# Nanobody design against a Tistrella ArsR family transcriptional regulator

Target sequence: MTERDLTDRMDPAAGRRLAILRILIDQDGAANESVIGTNLWALQYRGLASAPDTVRADLDHLRDAGLVRTDWYRGMVMGAEITPRGRLYLRRQVPAVPGVAYPLIGD

Starting nanobody, numbered sequentially rather than by an antibody scheme: QVQLQESGGGLEQPGGSLRLSCATSGVINRNWIMGWYRQAPGKQRELVATFFAPIYIDYADFVEGRFTISRDNAKNTVYLQMNGLRPEDTAVYYCHASKFRLFRRPGEDYWGQGTQVTVSS

Computed backbone of the complex, before any changes:
């Protein structure tokens, strides 16, 4: 486990972004921002941590890392779809990226 | 398996009301896109209303505020309240469901068998 991995695990945003990837898997690969926010809230990311602006910023981060694709569904709601690279990330089969927690072995 | 069963169709007079119900089997959650379509004889199937996120609803222009789509997740049921019925609303109404996707894949749409709505002229 690298120093960056430890730093990311201490960062609540990095943990939240990993949780978003898991939420997408649970939703058969794709979800809109409202579903993501509700699931984050249920995972104890409360208040601003599951607010629409925070979810959108997290999705932008994950998109920039190549782990999800995003677009505006019907021009009104942001949606995300996990990429093949994002699925490999959850299996530790691609390198860790900054600002996204890396899954523990056995996750 | 997801299955959709429509009910609530029938014969009505102009200006009347009907409520269509779509009972679902299987798991429907807030990530599912639900909607109503209709098809009159000799015409293509057309969107009436779609519920594509918890607070986002899209209606076809011809609805003109007369119809309301709603959803009861506890009962796994989607409704279409139809008010101000007109003869041109005569059609078979179909319930539609799909999982949310940005990039559509074939074979992930689910349709009911339809319920007839007839509005006398």
């Amino acid at each position: 486990m690298t120093e960056r991995d430890l730093t990311d695990r201490m960062d609540p945003a990095a943990g939240r972004r990993l949780a978003i990837l898991r939420i997408l898997i649970d939703q058969d690969g794709a979800a809109n921002e409202s579903v993501i926010g509700t699931n984050l809230w249920a995972l104890q990311y409360r208040g601003l941590a599951s607010a629409p602006d925070t979810v959108r910023a997290d999705l932008d981060h994950l998109r920039d890392a190549g782990l999800v694709r995003t677009d505006w569904y019907r021009g009104m709601v942001m949606g995300a779809e996990i990429t093949p690279r994002g699925r490999l990330y959850l299996r530790r089969q691609v390198p860790a990226v900054p600002g996204v927690a890396y899954p523990l072995i056995g996750d | 398996q997801v299955q959709l069963q429509e009910s609530g169709g029938g014969l009505e007079q102009p200006g009347g009301s009907l409520r269509l119900s779509c009972a679902t089997s299987g798991v429907i959650n807030r990530n599912w896109i639900m909607g109503w379509y209709r098809q009159a004889p000799g015409k293509q199937r057309e969107l009436v209303a779609t519920f594509f996120a918890p607070i986002y609803i899209d209606y076809a222009d011809f609805v003109e505020g007369r119809f309301t789509i709603s959803r009861d997740n506890a009962k796994n049921t989607v409704y279409l309240q139809m008010n101000g019925l007109r003869p041109e609303d005569t059609a078979v109404y179909y319930c539609h469901a799909s999982k949310f996707r940005l990039f559509r894949r074939p074979g992930e749409d689910y349709w009911g068998q339809g319920t007839q709505v007839t509005v006398s002229s």

Every structure and binding outcome here is a prediction from a modeled interface, not a measurement.

## Round 1: N29S/R30G/Y56K

N29S/R30G/Y56K in the binder greatly weakens predicted binding. In the starting design, N29 hydrogen-bonds to target Q27, R30 rests against target T38, and Y56 covers target M76 and V77. The variant cannot be placed reliably on the target. Shortening two side chains and putting a charge beside a hydrophobic patch could each contribute.

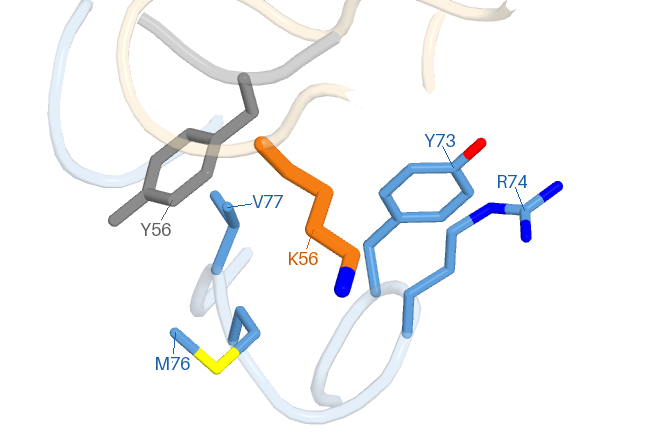
Binder Y56K near target Y73, R74, M76 and V77, with the old side chain gray, the new one orange and target residues blue. Here and below, any dashes link polar atoms that lie close in one sampled model; some don't hold up in repeat predictions, and the text doesn't count them.

## Round 2: R30K/F100Y/L102Q

R30K/F100Y/L102Q likely disfavors complex formation, by a wide margin. Binder F100 originally sits among target A30, A31, N32, Y73 and G79, while binder L102 lies across target T70, D71 and G79 through E81. No dependable complex emerges. These sites may resist added polar groups, though no change is tested alone.

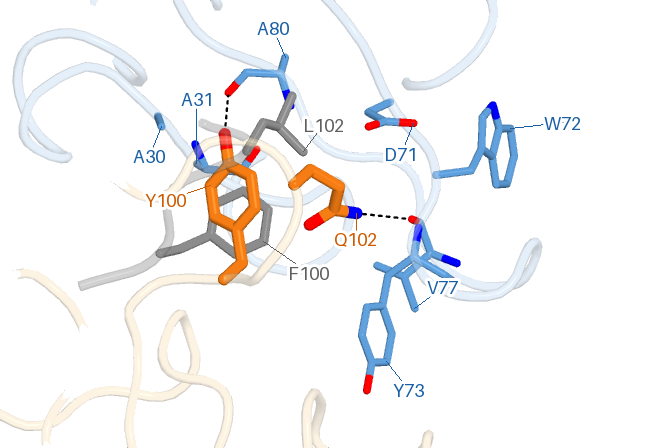
Binder F100Y/L102Q with target A30, A31, D71, Y73 and A80.

## Round 3: I33F/D58E/F103S

With I33F/D58E/F103S, binding drops, per the model. Binder F33 still meets target Y73, and E58 keeps the salt bridge to target R74, but S103 gives up the phenylalanine's contact with target R69. Binder N31, F52 and F100 also lose some packing, apparently outweighing gains elsewhere.

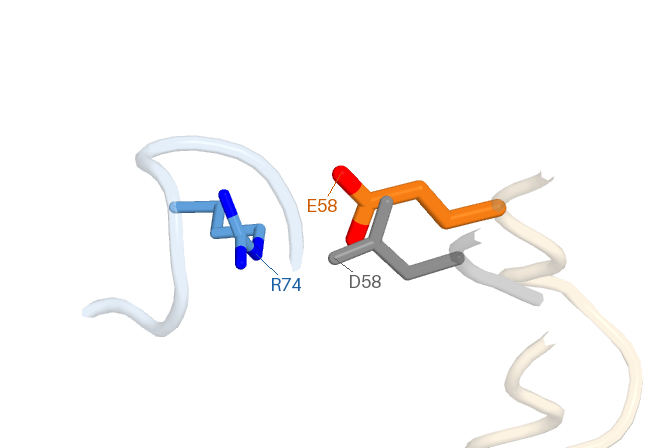
Binder D58E beside target R74.

## Round 4: R30K/Y56G/D58S

Within the binder, R30K/Y56G/D58S sharply decreases predicted affinity. Glycine removes the ring lying on target M76 and V77, and serine removes the charge paired with target R74. Losing both in CDR2 may be why the model finds no convincing fit, although R30K could share the blame.

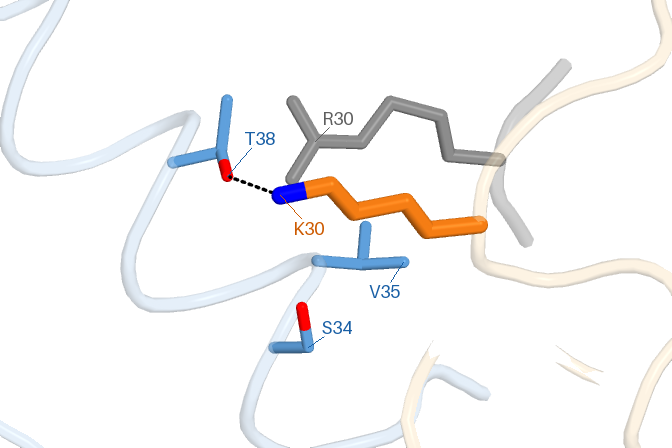
Binder R30K near target S34, V35 and T38.

## Round 5: A53S

Adding A53S to the binder should make binding much weaker. Binder A53 only grazes target N32 and V77, yet with serine the placement becomes uncertain. A hydroxyl may be costly to bury here, but such light contacts do not explain the size of the loss.

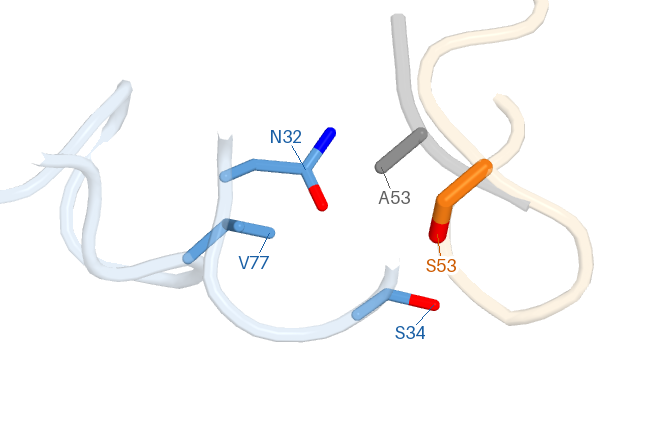
Binder A53S near target N32, S34 and V77.

## Round 6: I33D

All told, the I33D variant is predicted to bind more weakly. Binder I33 lies against the ring of target Y73, while the aspartate variant has no trustworthy bound structure. A short, charged side chain that prefers water is probably a poor partner for that aromatic surface.

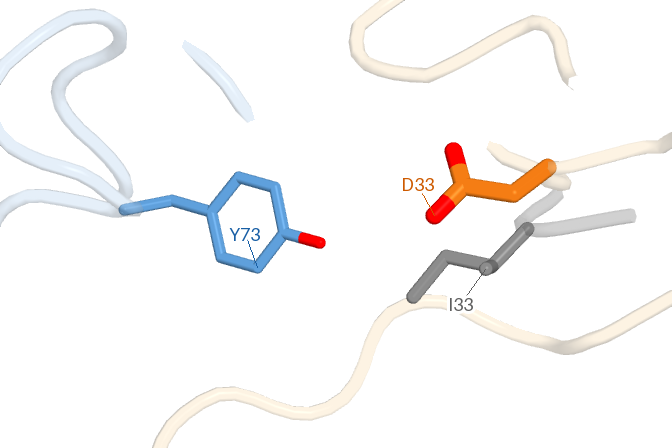
Binder I33D beside target Y73.

## Round 7: N29Q/I33Y/K99H

N29Q/I33Y/K99H in the binder severely weakens modeled binding. The original residues hydrogen-bond to target Q27, touch target Y73 and form a salt bridge with target D28, respectively. The new contacts cannot be assigned. Mostly neutral histidine would probably forfeit the charge pairing, and the other two substitutions add bulk.

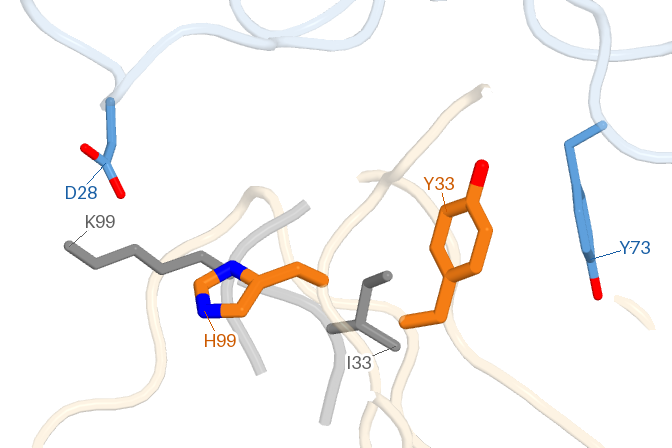
Binder I33Y/K99H with target D28 and Y73.

## Round 8: L102R

L102R likely disfavors complex formation strongly. Binder L102 nestles against the target strands carrying T70, D71, G79, A80 and E81, and arginine leaves no well-defined binding mode. Despite the two acidic residues, this site seems to need a compact nonpolar side chain more than a positive charge.

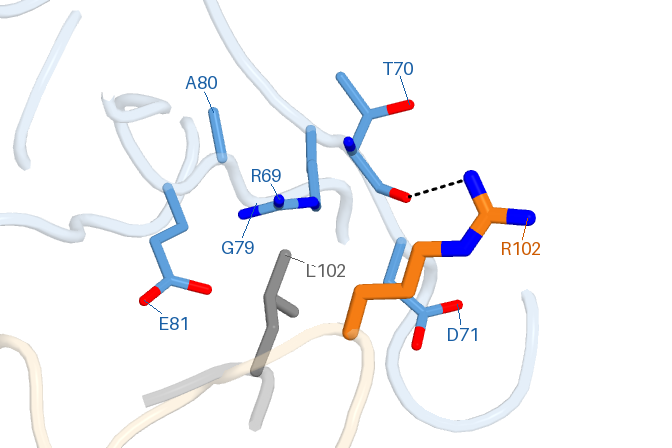
Binder L102R among target R69, T70, D71, G79, A80 and E81.

## Round 9: T50V/F52Y/R105F

With T50V/F52Y/R105F, binding falls steeply, per the model. Beforehand, binder F52 contacts target Y73, R74, M76 and V77, binder T50 brushes target R74, and binder R105 has no consistent partner. The variant's orientation is unresolved. An extra hydroxyl on the well-packed ring is one possible cause, but the other changes might disturb the binder's loops.

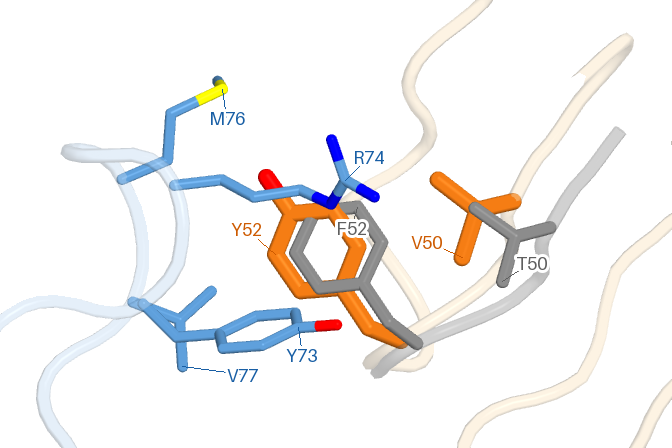
Binder T50V/F52Y near target Y73, R74, M76 and V77.

## Round 10: N31V

Within the binder, the N31V change greatly decreases computed affinity. Binder N31 hydrogen-bonds to the backbone of target A30 and N32 while fitting against target Q27, A31 and V35. Valine's side chain cannot make those bonds, which plausibly explains why no reliable complex is found. The starting design is still the current lead.

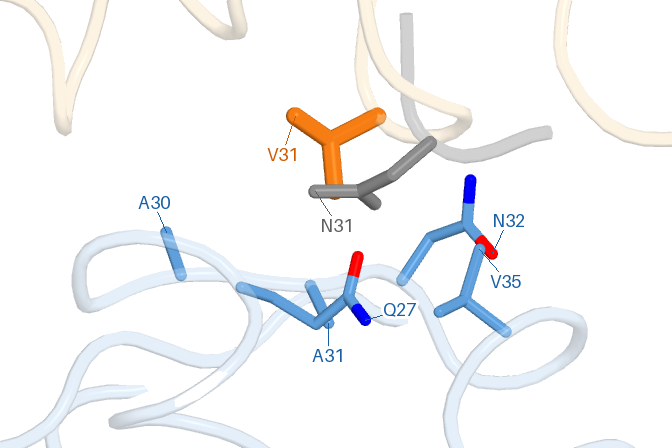
Binder N31V among target Q27, A30, A31, N32 and V35.

## Round 11: F103T

Adding F103T to the binder should make binding tighter. Where phenylalanine simply leans on target R69, threonine hydrogen-bonds to it, and binder positions 102 and 103 both gain backbone hydrogen bonds to target E81. Serine makes no lasting contact in round 3, so threonine's branched shape may matter, though serine comes with other changes there. This variant becomes the current lead.

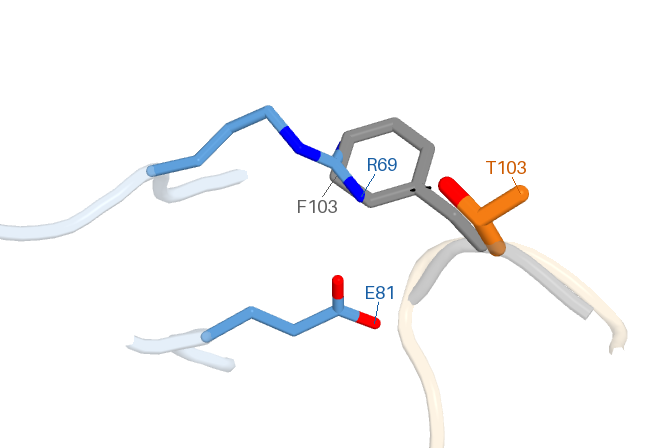
Binder F103T with target R69 and E81.

## Round 12: Y56T/D58E/S98Q

All told, the Y56T/D58E/S98Q variant is expected to bind more strongly. Binder T56 only skims target M76, E58 preserves the salt bridge to target R74, and binder Q98 makes no stable contact. Binder F52 trades target R74, M76 and V77 for N32, binder A53 gains a backbone hydrogen bond to target N32, and binder R30 bonds to target S34. This rearrangement may repay the lost tyrosine packing. All three changes carry forward.

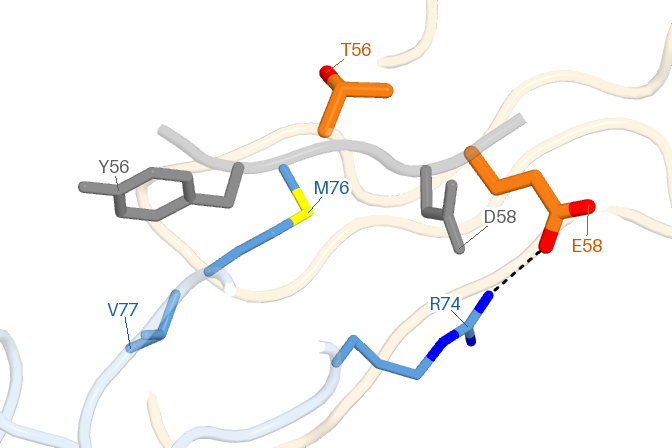
Binder Y56T/D58E near target R74, M76 and V77.

## Round 13: I28V/R30N/F52L

I28V/R30N/F52L in the binder leaves predicted binding about as it is. Binder L52 reaches target Y73, R74, M76 and V77, while N30 lacks arginine's bond to target S34 and binder V28 stays off the interface. Binder N31 replaces N29 as the hydrogen-bond partner of target Q27. Gains and losses appear to cancel, and the current lead stays.

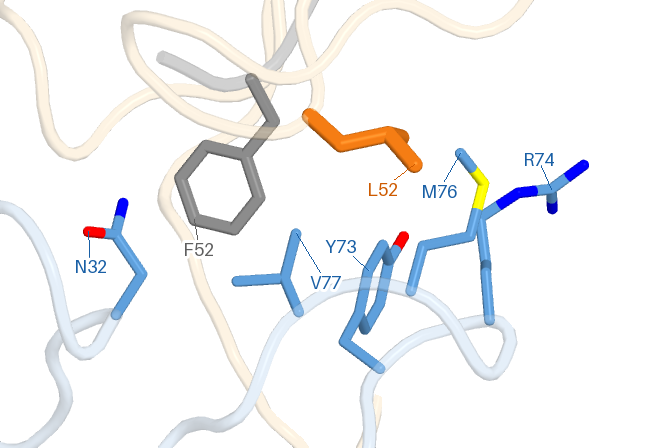
Binder F52L with target N32, Y73, R74, M76 and V77.

## Round 14: I28V/P54A/L102I

I28V/P54A/L102I likely favors complex formation. Binder I102 keeps a nonpolar side chain on the target strands, meeting T70, D71, A80 and E81, with a backbone hydrogen bond to the last. Binder A54 touches target S34 more lightly than proline, and binder V28 has no partner. Binder R30 shifts from target S34 to N32 and T38, and binder F52 regains target V77, although binder N29 and A53 lose hydrogen bonds. No single change can be credited, and all three join the current lead.

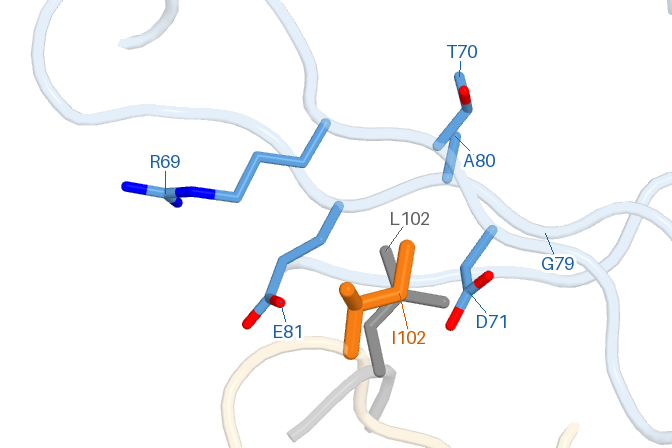
Binder L102I among target R69, T70, D71, G79, A80 and E81.

## Round 15: K99I

With K99I, binding drops, per the model. In the current lead, K99 lies against target D28. Isoleucine loses that contact, and neighboring binder F100 loses target A30. Lysine's reach and positive charge probably suit the acidic target loop better, and K99 stays.

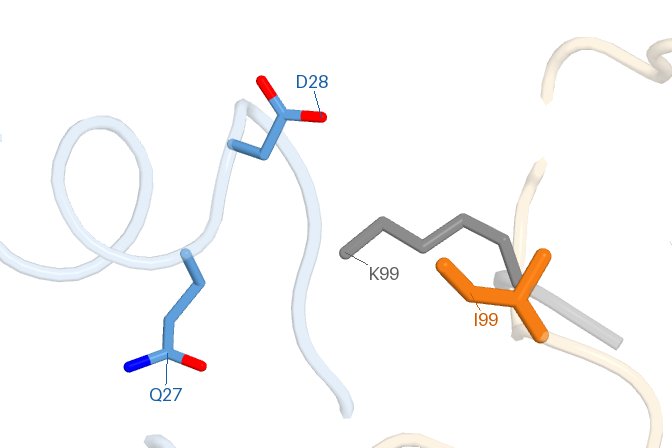
Binder K99I near target Q27 and D28.

## Round 16: R30N/A54K

Within the binder, R30N/A54K increases predicted affinity. Binder N30 keeps the backbone hydrogen bond to target N32 but lets go of target T38, and binder K54 only brushes target S34 and T38. These local contacts hardly explain the gain, which may instead reflect a new salt bridge between binder R105 and target D28. Both changes carry forward.

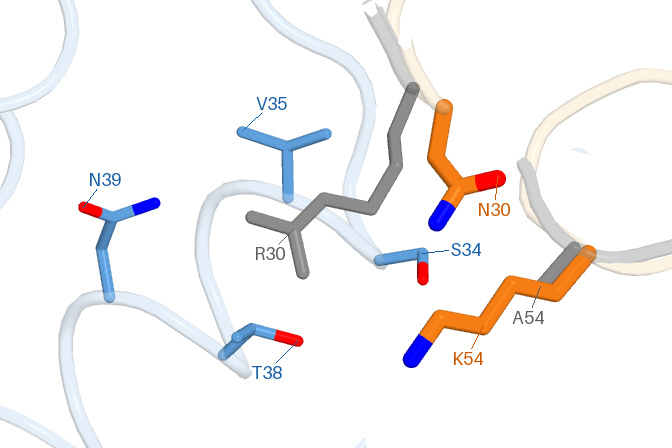
Binder R30N/A54K near target S34, V35, T38 and N39.

## Round 17: K99T/R105K

Adding K99T/R105K to the binder should make little difference to binding. Both original residues form salt bridges with target D28. Afterward, binder T99 has no regular partner and K105 pairs with target D71. That pairing may offset the losses, which include the bridge from binder E58 to target R74. Neither change is kept.

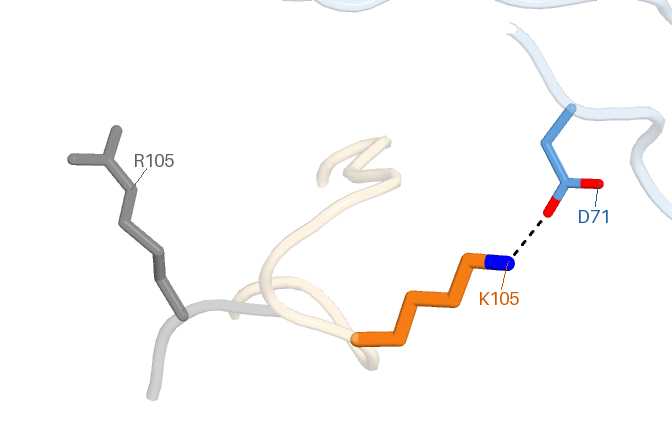
Binder R105K beside target D71, with the old binder laid onto the new pose.

## Round 18: N31F/F100A

All told, the N31F/F100A variant is predicted to bind far more weakly. Phenylalanine replaces the amide that hydrogen-bonds to target A30 and N32, while alanine removes the ring resting on target A30, A31 and G79. The model settles on no clear arrangement, perhaps because both changes undermine the hold on the same target strand. The current lead stands.

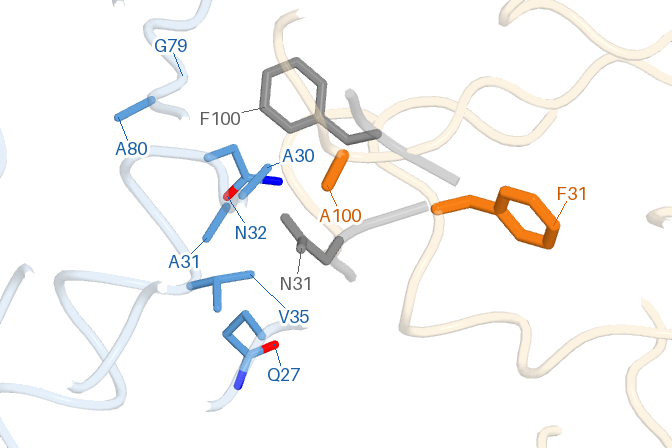
Binder N31F/F100A with target A30, A31, N32, V35 and G79.

## Round 19: A53P

A53P in the binder greatly weakens predicted binding. In the current lead, A53 sits against target N32 and V77. Proline holds neither, and binder I57 comes away from target Y73, R74 and M76, although binder E58 gains packing on R74. Proline's constrained backbone may reshape CDR2, and the change is dropped.

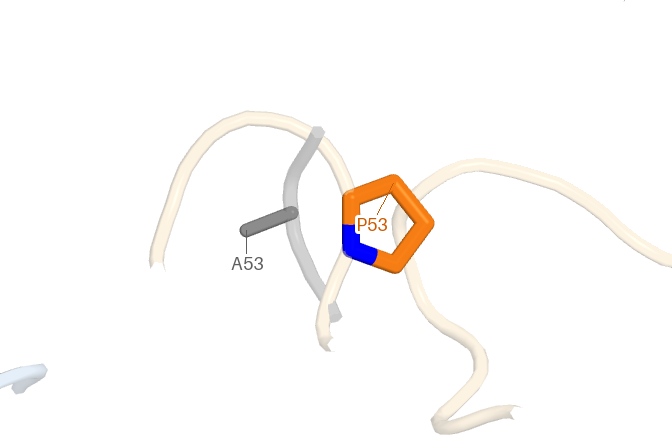
Binder A53P, with the old binder laid onto the new pose.

## Final design

The best design is the lead from round 16, predicted to bind far better than the start and modeled with a confident interface. Relative to the start, it carries I28V/R30N/P54K/Y56T/D58E/S98Q/L102I/F103T.

Final sequence: QVQLQESGGGLEQPGGSLRLSCATSGVVNNNWIMGWYRQAPGKQRELVATFFAKITIEYADFVEGRFTISRDNAKNTVYLQMNGLRPEDTAVYYCHAQKFRITRRPGEDYWGQGTQVTVSS

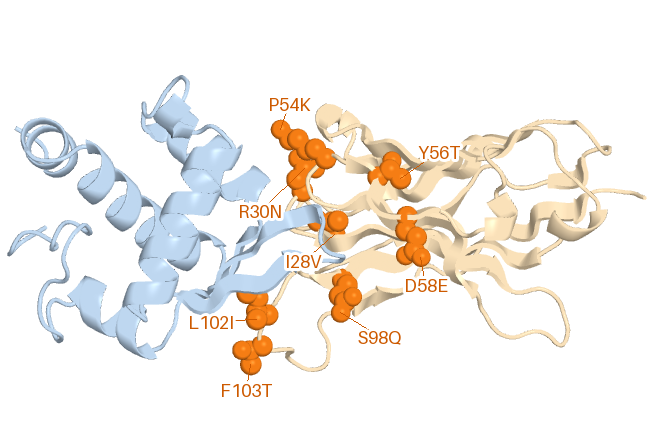
The final complex, with the target pale blue, the binder pale orange and side chains that differ from the start as orange spheres.

## What this target wants from a binder

In CDR1, the predictions favor asparagine at binder position 31, hydrogen-bonding to the backbone of target A30 and N32, and nonpolar isoleucine at 33 against target Y73.

In CDR2, they favor a hydrophobic face, formed by binder F52, A53, I55 and I57, over target Y73, M76 and V77. An acidic residue at binder 58 pairs with target R74. Leucine appears tolerable at 52, and 56 need not be aromatic, though both findings come from combined changes.

In CDR3, they favor phenylalanine at binder 100 against target A30, A31 and G79, leucine or isoleucine at 102 on the target strands, and threonine at 103, which hydrogen-bonds to target E81 in the final model. Positive side chains at binder 99, 101 and 105 complement target D28.

The single changes show most clearly what the predictions disfavor in the binder: valine at 31, aspartate at 33, serine or proline at 53, isoleucine at 99 and arginine at 102. Both combinations that replace binder F100 also fare very poorly, so keeping that ring is the cautious choice.